Researcher: The target is a pentapeptide repeat-containing protein from Cyanophyceae, possibly just one domain, and the binder is an antibody Fv.

Target: MADLSRANLSGANFRRADVSDVILCEANLNKADLRGVNLRANLFGANLSEANLSGADLSTADIREVNLSGANLENIKWDDETRWPDPTEVAKAKNIPEALKQQLGIIDTSPARG

Starting design: VH: DVQLQESGPGLVKPSQSLSLTCSVTGYSITDDLFWNWIRQFPGNKLEWMGYIHGTGITRYNPSLKNRVSITRDTSKNQFFLKLNSVTAEDTARYYCTREDGVLDYWGQGTLVTVSA VL: DIVMTQSQKFMSTSVGDRVSITCKASQNVVKQLAWYQQKPGQSPKLLIYSASSRFTGVPDRFTGSGSGTDFTLTINNMKSEDLADYFCQQYYGTPYTFGAGTKLELK

Modelled complex:
């Protein structure tokens, strides 16, 4: 089990990596490439702004207090144990799965989403 | 074995600050868990006041209108509650608890009475 | 805030009965729901987490069920030591919130 708390990983390429059970509390993952990554991990307080999480697995992950502004959530996986930040923070992400919007009560008010 | 013990003055005057200590044994408060304060009013209503995470990040109940702060002393494995500008409505039994996904261990609680 | 409602404040029961205590959340909390037992003069004790998982040392007669907004704590074969207040609590979002409690009493 690796502890990468507060690590600066901005722009890092983690494509298809398995980081399950890694501690990433407060890590800076701004603009990181996390496509297809196993993120069954502790990300409490991490910065995921503008990160690409397409296809990532967030099952059992703790992502409370995470910055998701501009993050790509297309085709992510999650479960009933995933701990989410406030819905207003999740709403700042892109390509949020409809099932997740429904679960979190996110109302799509973006007129550009046509 | 994780144990939590609350301590502090049992009587506080209105408009002053309530200060409590939680002493933790059997687990480090700097590990990847959450340390919470909960209070229970006369009539048994439970209210979450806030937490401090092992990283030092805090979150507070907005109902406390910024009167609350939670701090810690990692060298003593203690965390603290400060509640400012107290009134009689703050009379309660105050608990500290560990959160490992859920509030799994509770202290025995300490009664704080706010009275002139 | 997510409001947790326990509609029964008191429940009269007898030893050996099957007792069901309900809890309703004002919004979807998936399965992020816990149950606590509190006996007079004691702190709350965790019974159930994740809606249906028993905490260490909790007897099999305690079972939890439900997801989303409707949750139930069931005590099968009620014993005298089970007379207590029971509280549900959501941990889906902050502030964490509790039901007002259900007190089990002997008939």
């Amino acid at each position: 089990m690796a502890d990468l708390s507060r690590a600066n990983l901005s722009g890092a390429n983690f494509r298809r990596a398995d980081v399950s059970d890694v501690i990433l509390c407060e890590a800076n993952l701004n603009k990181a490439d996390l496509r297809g990554v196993n993120l069954r991990a502790n990300l409490f307080g991490a910065n995921l702004s503008e990160a690409n999480l397409s296809g990532a697995d967030l099952s059992t992950a703790d992502i409370r207090e995470v910055n998701l502004s501009g993050a790509n959530l297309e085709n992510i996986k999650w479960d009933d144990e995933t701990r989410w930040p406030d819905p207003t923070e999740v709403a700042k992400a892109k390509n949020i799965p409809e099932a997740l919007k429904q679960q979190l009560g996110i109302i799509d008010t973006s007129p550009a989403r046509g | 074995d994780v144990q939590l013990q609350e301590s502090g003055p049992g009587l506080v005057k209105p408009s002053q600050s309530l200060s409590l200590t939680c002493s933790v044994t059997g687990y480090s408060i700097t590990d990847d868990l959450f340390w919470n304060w909960i209070r229970q009013f006369p009539g048994n209503k439970l209210e979450w006041m806030g937490y401090i995470h092992g990283t030092g990040i805090t979150r507070y109940n907005p109902s406390l209108k910024n009167r609350v702060s939670i701090t810690r002393d990692t060298s003593k494995n203690q965390f603290f509650l400060k509640l400012n500008s107290v009134t009689a409505e703050d009379t309660a039994r105050y608990y500290c608890t560990r959160e490992d996904g859920v509030l799994d261990y509770w202290g025995q609680g300490t009664l704080v009475t706010v009275s002139a | 805030d997510i409001v947790m409602t326990q509609s029964q404040k008191f429940m009269s029961t007898s030893v050996g009965d099957r007792v069901s205590i309900t809890c309703k959340a004002s919004q979807n909390v998936v399965k992020q729901l816990a149950w606590y037992q509190q006996k007079p003069g004691q702190s709350p004790k965790l019974l159930i987490y994740s809606a249906s998982s028993r905490f260490t040392g909790v007897p099999d007669r305690f079972t939890g069920s439900g997801s989303g907004t409707d949750f139930t704590l069931t005590i099968n074969n009620m014993k005298s030591e089970d007379l207590a207040d029971y509280f549900c609590q959501q941990y889906y979002g902050t502030p964490y919130t509790f039901g007002a409690g259900t007190k089990l009493e002997l008939k």

How does it sit?

Modeller: The heavy chain lies against target loops bearing Glu26, Asn42, Phe44, Arg64 and Glu65. The light chain covers the target's Asp80 to Arg83 and reaches its helical residues Gln103 and Leu104. Both chains meet the target's Arg64 and Arg83. Numbering is sequential along each chain. All structures and binding changes here are computed, and no measurement confirms them.

Researcher: What does alanine do in place of heavy-chain Asp32, the CDR-H1 residue that hydrogen-bonds to the target's Asn42?

Modeller: Predicted affinity rises sharply, and this becomes the working design. Alanine only grazes the target's Cys25 and Asn42. Burying a carboxylate means stripping away its water, and the hydrogen bond may not have repaid that cost.

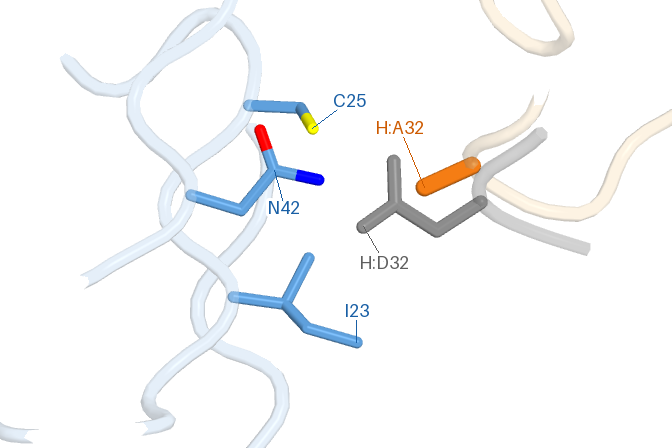
Alanine in place of heavy-chain Asp32 near the target's Ile23, Cys25 and Asn42, with the old side chain gray, the new one orange and target residues blue. The close-ups each come from a single predicted structure, whose polar contacts are dashed; the text goes by what most predictions agree on, which may be fewer bonds.

Researcher: Light-chain Gly93, in CDR-L3, has no lasting target contact. What about leucine there?

Modeller: The predicted effect is positive, so the edit stays. Leucine rests against the target's Pro87, in a helix. That nonpolar contact probably outweighs losing heavy-chain Arg59's salt bridge to target Asp86 and light-chain Tyr91's packing against target Arg83.

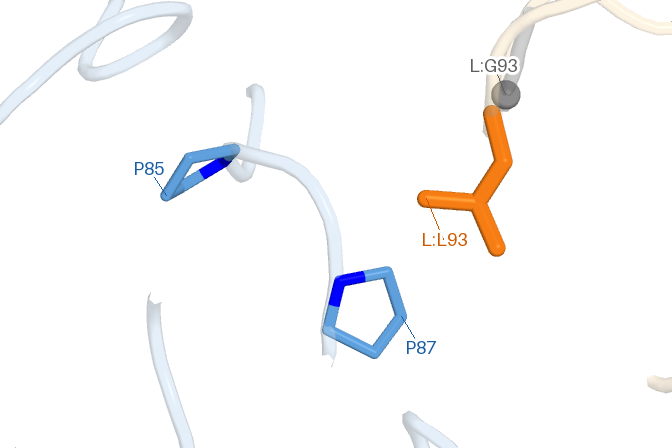
Leucine in place of light-chain Gly93, with the target's Pro85 and Pro87.

Researcher: In the same loop, light-chain Tyr91 hydrogen-bonds through its backbone to the target's Arg83. Suppose it becomes tryptophan?

Modeller: That candidate scores far below the working design. Tryptophan keeps the backbone bond and leans on Arg83, but heavy-chain Gly101 loses its own backbone bond to that arginine. The larger ring may crowd the place where both chains meet it.

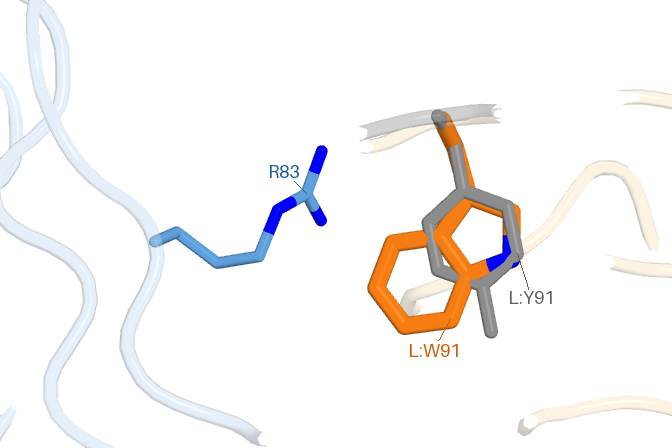
Tryptophan in place of light-chain Tyr91, with the target's Arg83.

Researcher: And lysine in place of heavy-chain Tyr51, in CDR-H2, which hydrogen-bonds to the target's Glu65?

Modeller: It is expected to reduce affinity greatly. The complex cannot be modelled reliably, so new contacts are unknown. Lysine might seem a natural partner for glutamate, but it gives up a rigid ring and could bring positive charge near the target's Arg64.

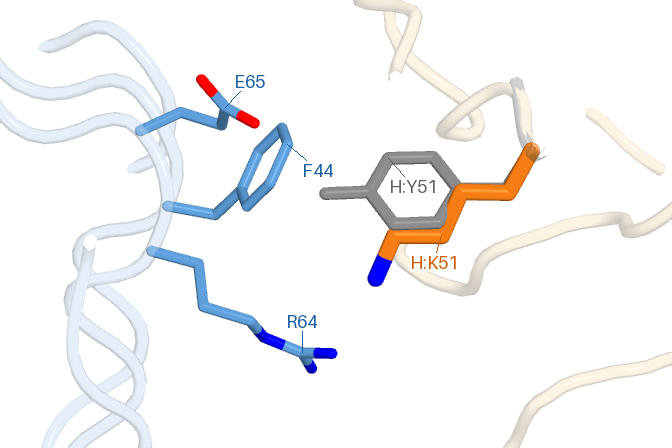
Lysine in place of heavy-chain Tyr51, laid onto the earlier design's pose, with the target's Phe44, Arg64 and Glu65.

Researcher: Light-chain Gln32, in CDR-L1, hydrogen-bonds to the target's Arg83 and to the backbone of its Asp80 and Thr82. How does histidine fare?

Modeller: Predicted affinity falls. Histidine keeps the Asp80 bond, loses the Thr82 bond and merely lies against Arg83. That arginine also loses its salt bridge to heavy-chain Glu99 and its bond to heavy-chain Gly101. Heavy-chain Thr55 gains contact with target Cys25, seemingly too little to compensate. Glutamine's amide, which both donates and accepts hydrogen bonds, may help position Arg83.

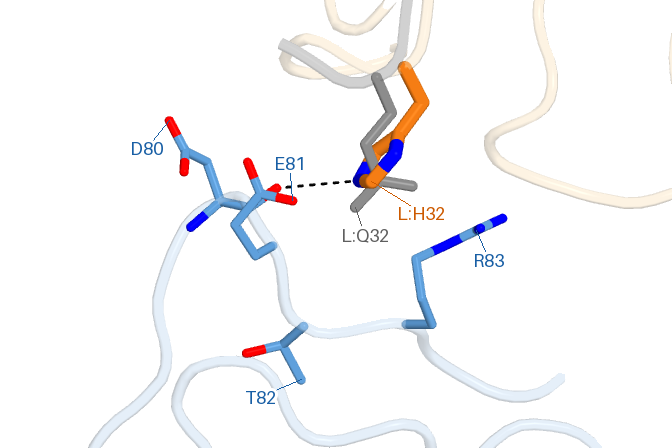
Histidine in place of light-chain Gln32, with the target's Asp80, Glu81, Thr82 and Arg83.

Researcher: Heavy-chain His53, in CDR-H2, sits against the target's Phe44. What happens with methionine?

Modeller: The predicted effect is strongly negative. No trustworthy placement of the binder emerges, so contacts cannot explain it. Possibly a flat ring suits Phe44 better than a flexible chain does.

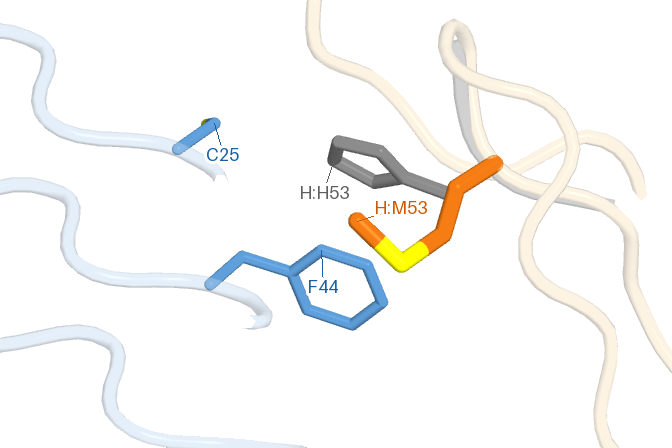
Methionine in place of heavy-chain His53, laid onto the earlier design's pose, with the target's Cys25 and Phe44.

Researcher: What about proline in place of heavy-chain Phe34, whose ring in CDR-H1 contacts the target's Phe44 and Arg64?

Modeller: This is predicted to boost binding, and it joins the working design. Proline only brushes Arg64, but contacts appear elsewhere. Heavy-chain Ala32 makes a backbone hydrogen bond to target Asn42, heavy-chain Ile57 meets target Glu65, and light-chain Tyr96 hydrogen-bonds to target Arg83. A smaller, stiffer residue may let the surrounding loops settle more snugly.

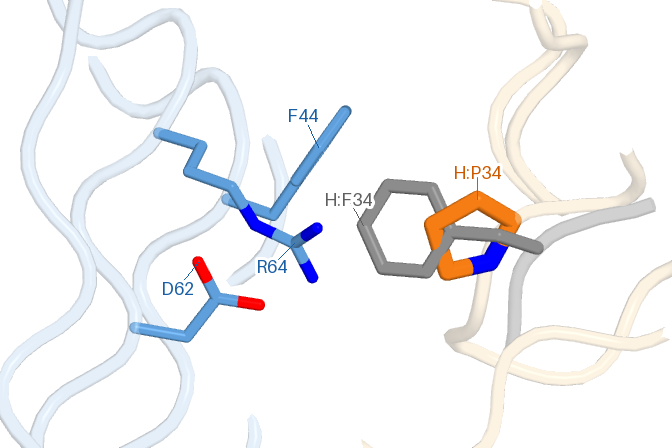
Proline in place of heavy-chain Phe34, with the target's Phe44, Asp62 and Arg64.

Researcher: Light-chain Tyr92, in CDR-L3, now lies against the target's Trp84, Gln103 and Leu104 and hydrogen-bonds to Gln103. What if it is phenylalanine?

Modeller: Predicted affinity is essentially unchanged, and tyrosine stays. Phenylalanine touches the same residues without the hydrogen bond, which suggests the hydroxyl adds little.

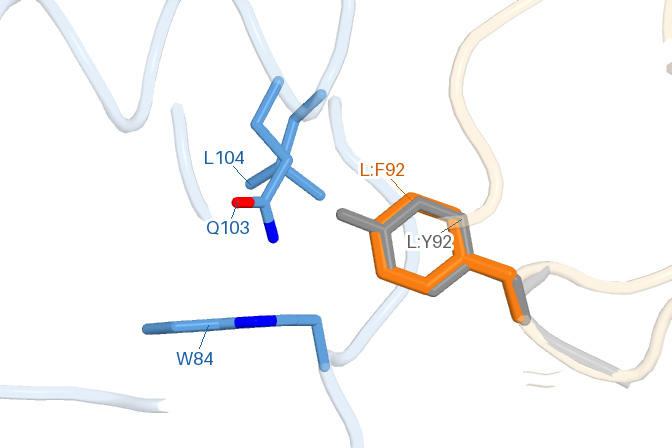
Phenylalanine in place of light-chain Tyr92, with the target's Trp84, Gln103 and Leu104.

Researcher: Heavy-chain Pro34 has just that faint contact with the target's Arg64. How does glutamine compare?

Modeller: It scores well below the working design. Glutamine hydrogen-bonds to Arg64, but heavy-chain Ala32 loses its backbone bond to target Asn42. That bond is also absent with phenylalanine here, so proline's effect on loop shape probably matters more than direct contact.

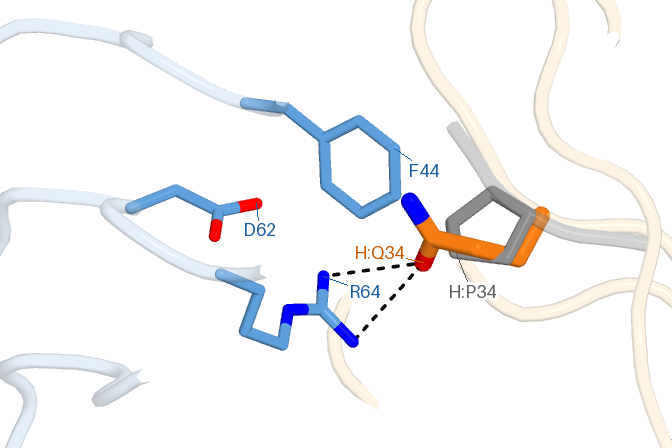
Glutamine in place of heavy-chain Pro34, with the target's Phe44, Asp62 and Arg64.

Researcher: Take tyrosine in place of light-chain Gln32, the hydrogen-bond partner of the target's Asp80, Thr82 and Arg83. What follows?

Modeller: Predicted affinity falls steeply. Tyrosine bonds to the backbone of target Asp80, Glu81 and Thr82, and its ring contacts Asp80, Glu81 and Arg83. Yet Arg83 loses its hydrogen bonds to this position, heavy-chain Gly101 and light-chain Tyr96. As with histidine, a ring seems to unsettle the network around that arginine.

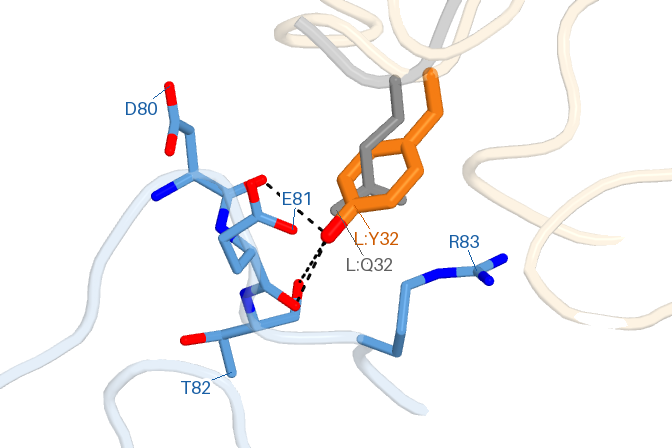
Tyrosine in place of light-chain Gln32, with the target's Asp80, Glu81, Thr82 and Arg83.

Researcher: What does proline do in place of light-chain Tyr92, against the target's Trp84, Gln103 and Leu104?

Modeller: It is predicted to diminish binding. Proline holds no persistent target contact, and leaving that patch uncovered is the likely cost. Heavy-chain Arg59 also trades packing against target Glu65 for a salt bridge to target Asp86.

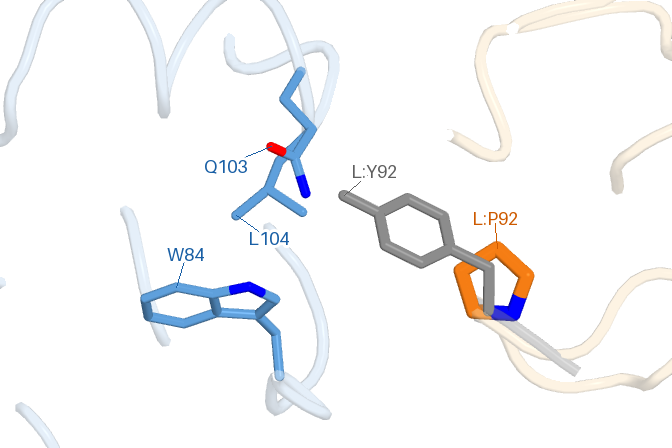
Proline in place of light-chain Tyr92, with the target's Trp84, Gln103 and Leu104.

Researcher: And leucine in place of light-chain Tyr92, facing that same patch?

Modeller: The predicted effect is heavily negative. The modelled arrangement is too uncertain to read contacts from, or to say why leucine fares worse than proline. Being hydrophobic is apparently not enough here.

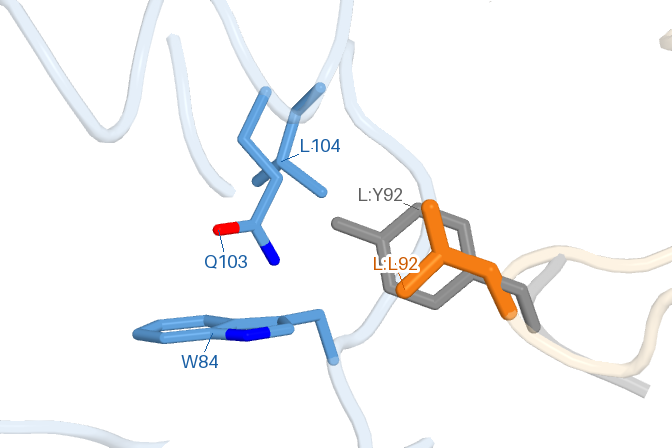
Leucine in place of light-chain Tyr92, with the target's Trp84, Gln103 and Leu104.

Researcher: Light-chain Val30, in CDR-L1, touches the target's Asp80 and Gln103. What comes of alanine there?

Modeller: The edit is expected to reduce affinity. Alanine still meets Asp80 but no longer reaches Gln103. Valine's branches probably fill the space between the target's loop and helix.

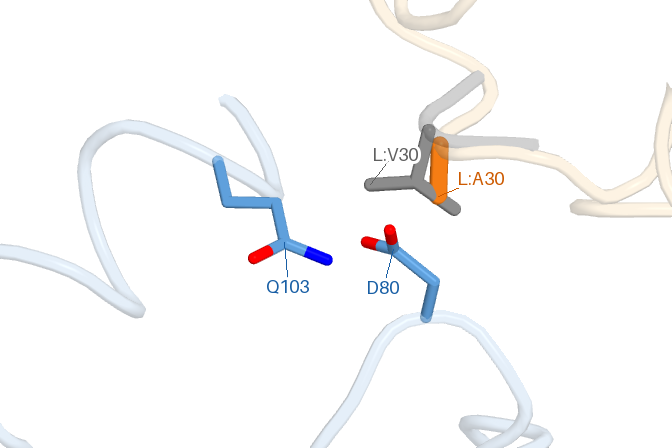
Alanine in place of light-chain Val30, with the target's Asp80 and Gln103.

Researcher: How about tryptophan in place of light-chain Tyr92, with its contacts to the target's Trp84, Gln103 and Leu104?

Modeller: The candidate scores about level with the working design, which keeps tyrosine. Tryptophan covers the same residues without hydrogen-bonding to Gln103. A broad aromatic face seems to be what counts, with no apparent gain from a larger one.

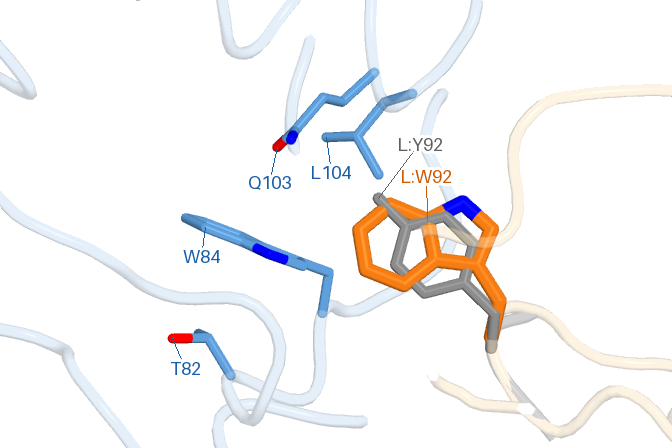
Tryptophan in place of light-chain Tyr92, with the target's Thr82, Trp84, Gln103 and Leu104.

Researcher: Heavy-chain Glu99, in CDR-H3, forms salt bridges with the target's Arg64 and Arg83. What does aspartate do?

Modeller: Predicted affinity hardly moves, and glutamate is retained. The shorter side chain loses the bridges and only skims Arg64, while heavy-chain Gly101 loses its bond to Arg83. The contacts do not explain this tolerance, though a nearby negative charge may suffice. It also cautions against blaming earlier declines on the Gly101 bond alone.

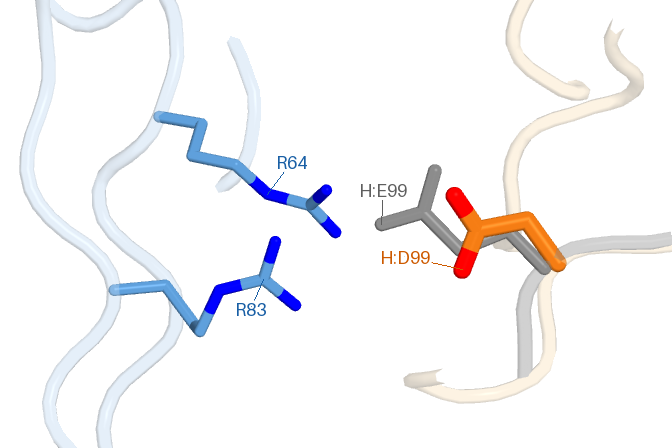
Aspartate in place of heavy-chain Glu99, with the target's Arg64 and Arg83.

Researcher: What about aspartate in place of light-chain Tyr92, beside the target's Trp84, Gln103 and Leu104?

Modeller: That is predicted to diminish binding severely. Aspartate leaves the patch and makes only glancing contact with target Arg83. Heavy-chain Gly101 loses its bond to Arg83, light-chain Gln32 loses its bond to target Thr82, and heavy-chain Arg59 makes the same trade as with proline. A short, charged group is probably ill suited to this largely nonpolar surface.

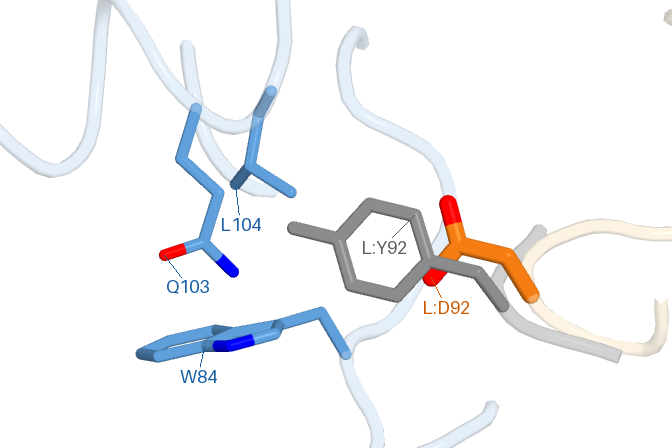
Aspartate in place of light-chain Tyr92, with the target's Trp84, Gln103 and Leu104.

Researcher: And alanine in place of heavy-chain His53, which rests on the target's Phe44?

Modeller: Predicted affinity falls. Alanine still touches Phe44, and heavy-chain Thr55 gains a hydrogen bond to target Glu26. However, heavy-chain Ala32 loses its bond to target Asn42, and heavy-chain Arg72 comes near the like-charged target Arg6. Taken with methionine, this suggests histidine's shape helps seat the heavy chain.

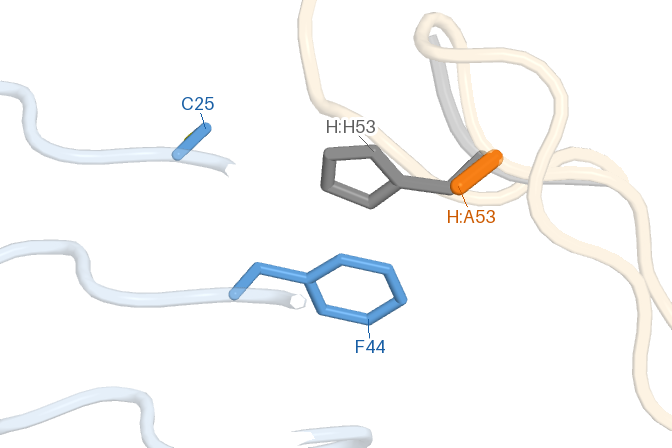
Alanine in place of heavy-chain His53, with the target's Cys25 and Phe44.

Researcher: Which design comes out best overall?

Modeller: The one with alanine in place of heavy-chain Asp32, proline in place of heavy-chain Phe34 and leucine in place of light-chain Gly93. Its predicted affinity is far above the starting design's, and its interface is modelled with confidence.

Final design: VH: DVQLQESGPGLVKPSQSLSLTCSVTGYSITDALPWNWIRQFPGNKLEWMGYIHGTGITRYNPSLKNRVSITRDTSKNQFFLKLNSVTAEDTARYYCTREDGVLDYWGQGTLVTVSA VL: DIVMTQSQKFMSTSVGDRVSITCKASQNVVKQLAWYQQKPGQSPKLLIYSASSRFTGVPDRFTGSGSGTDFTLTINNMKSEDLADYFCQQYYLTPYTFGAGTKLELK

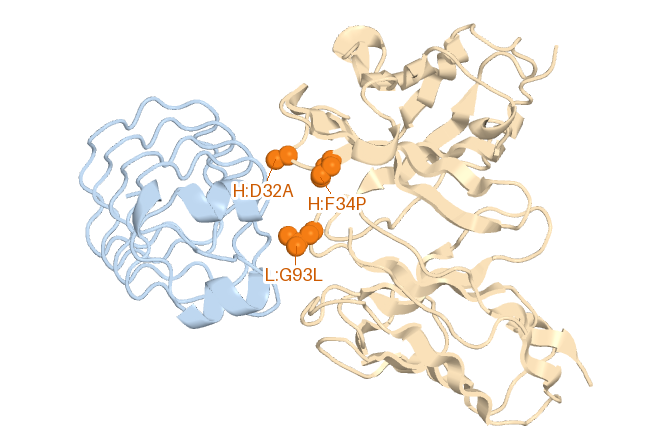
The whole final complex, with the target pale blue, the binder pale orange and the side chains that differ from the start as orange spheres.

Researcher: So what does this target want from a binder?

Modeller: Around the target's Asn42, Phe44 and Glu65, the predictions favor small, uncharged alanine at heavy-chain 32 and rigid proline at 34, with the rings of heavy-chain Tyr51 and His53 preserved. Around its Arg83, they favor glutamine's amide at light-chain 32 and tyrosine over tryptophan at light-chain 91. Either acidic residue serves at heavy-chain 99. Toward the target's Trp84 and its helical Pro87, Gln103 and Leu104, they favor valine at light-chain 30, an aromatic ring at 92 and leucine at 93.

They disfavor rings at light-chain 32, trimming light-chain Val30, and proline, leucine or aspartate at light-chain 92. They also disfavor lysine at heavy-chain 51, methionine or alanine at 53, and glutamine at 34. A new hydrogen bond or contact is best judged together with what it disturbs nearby.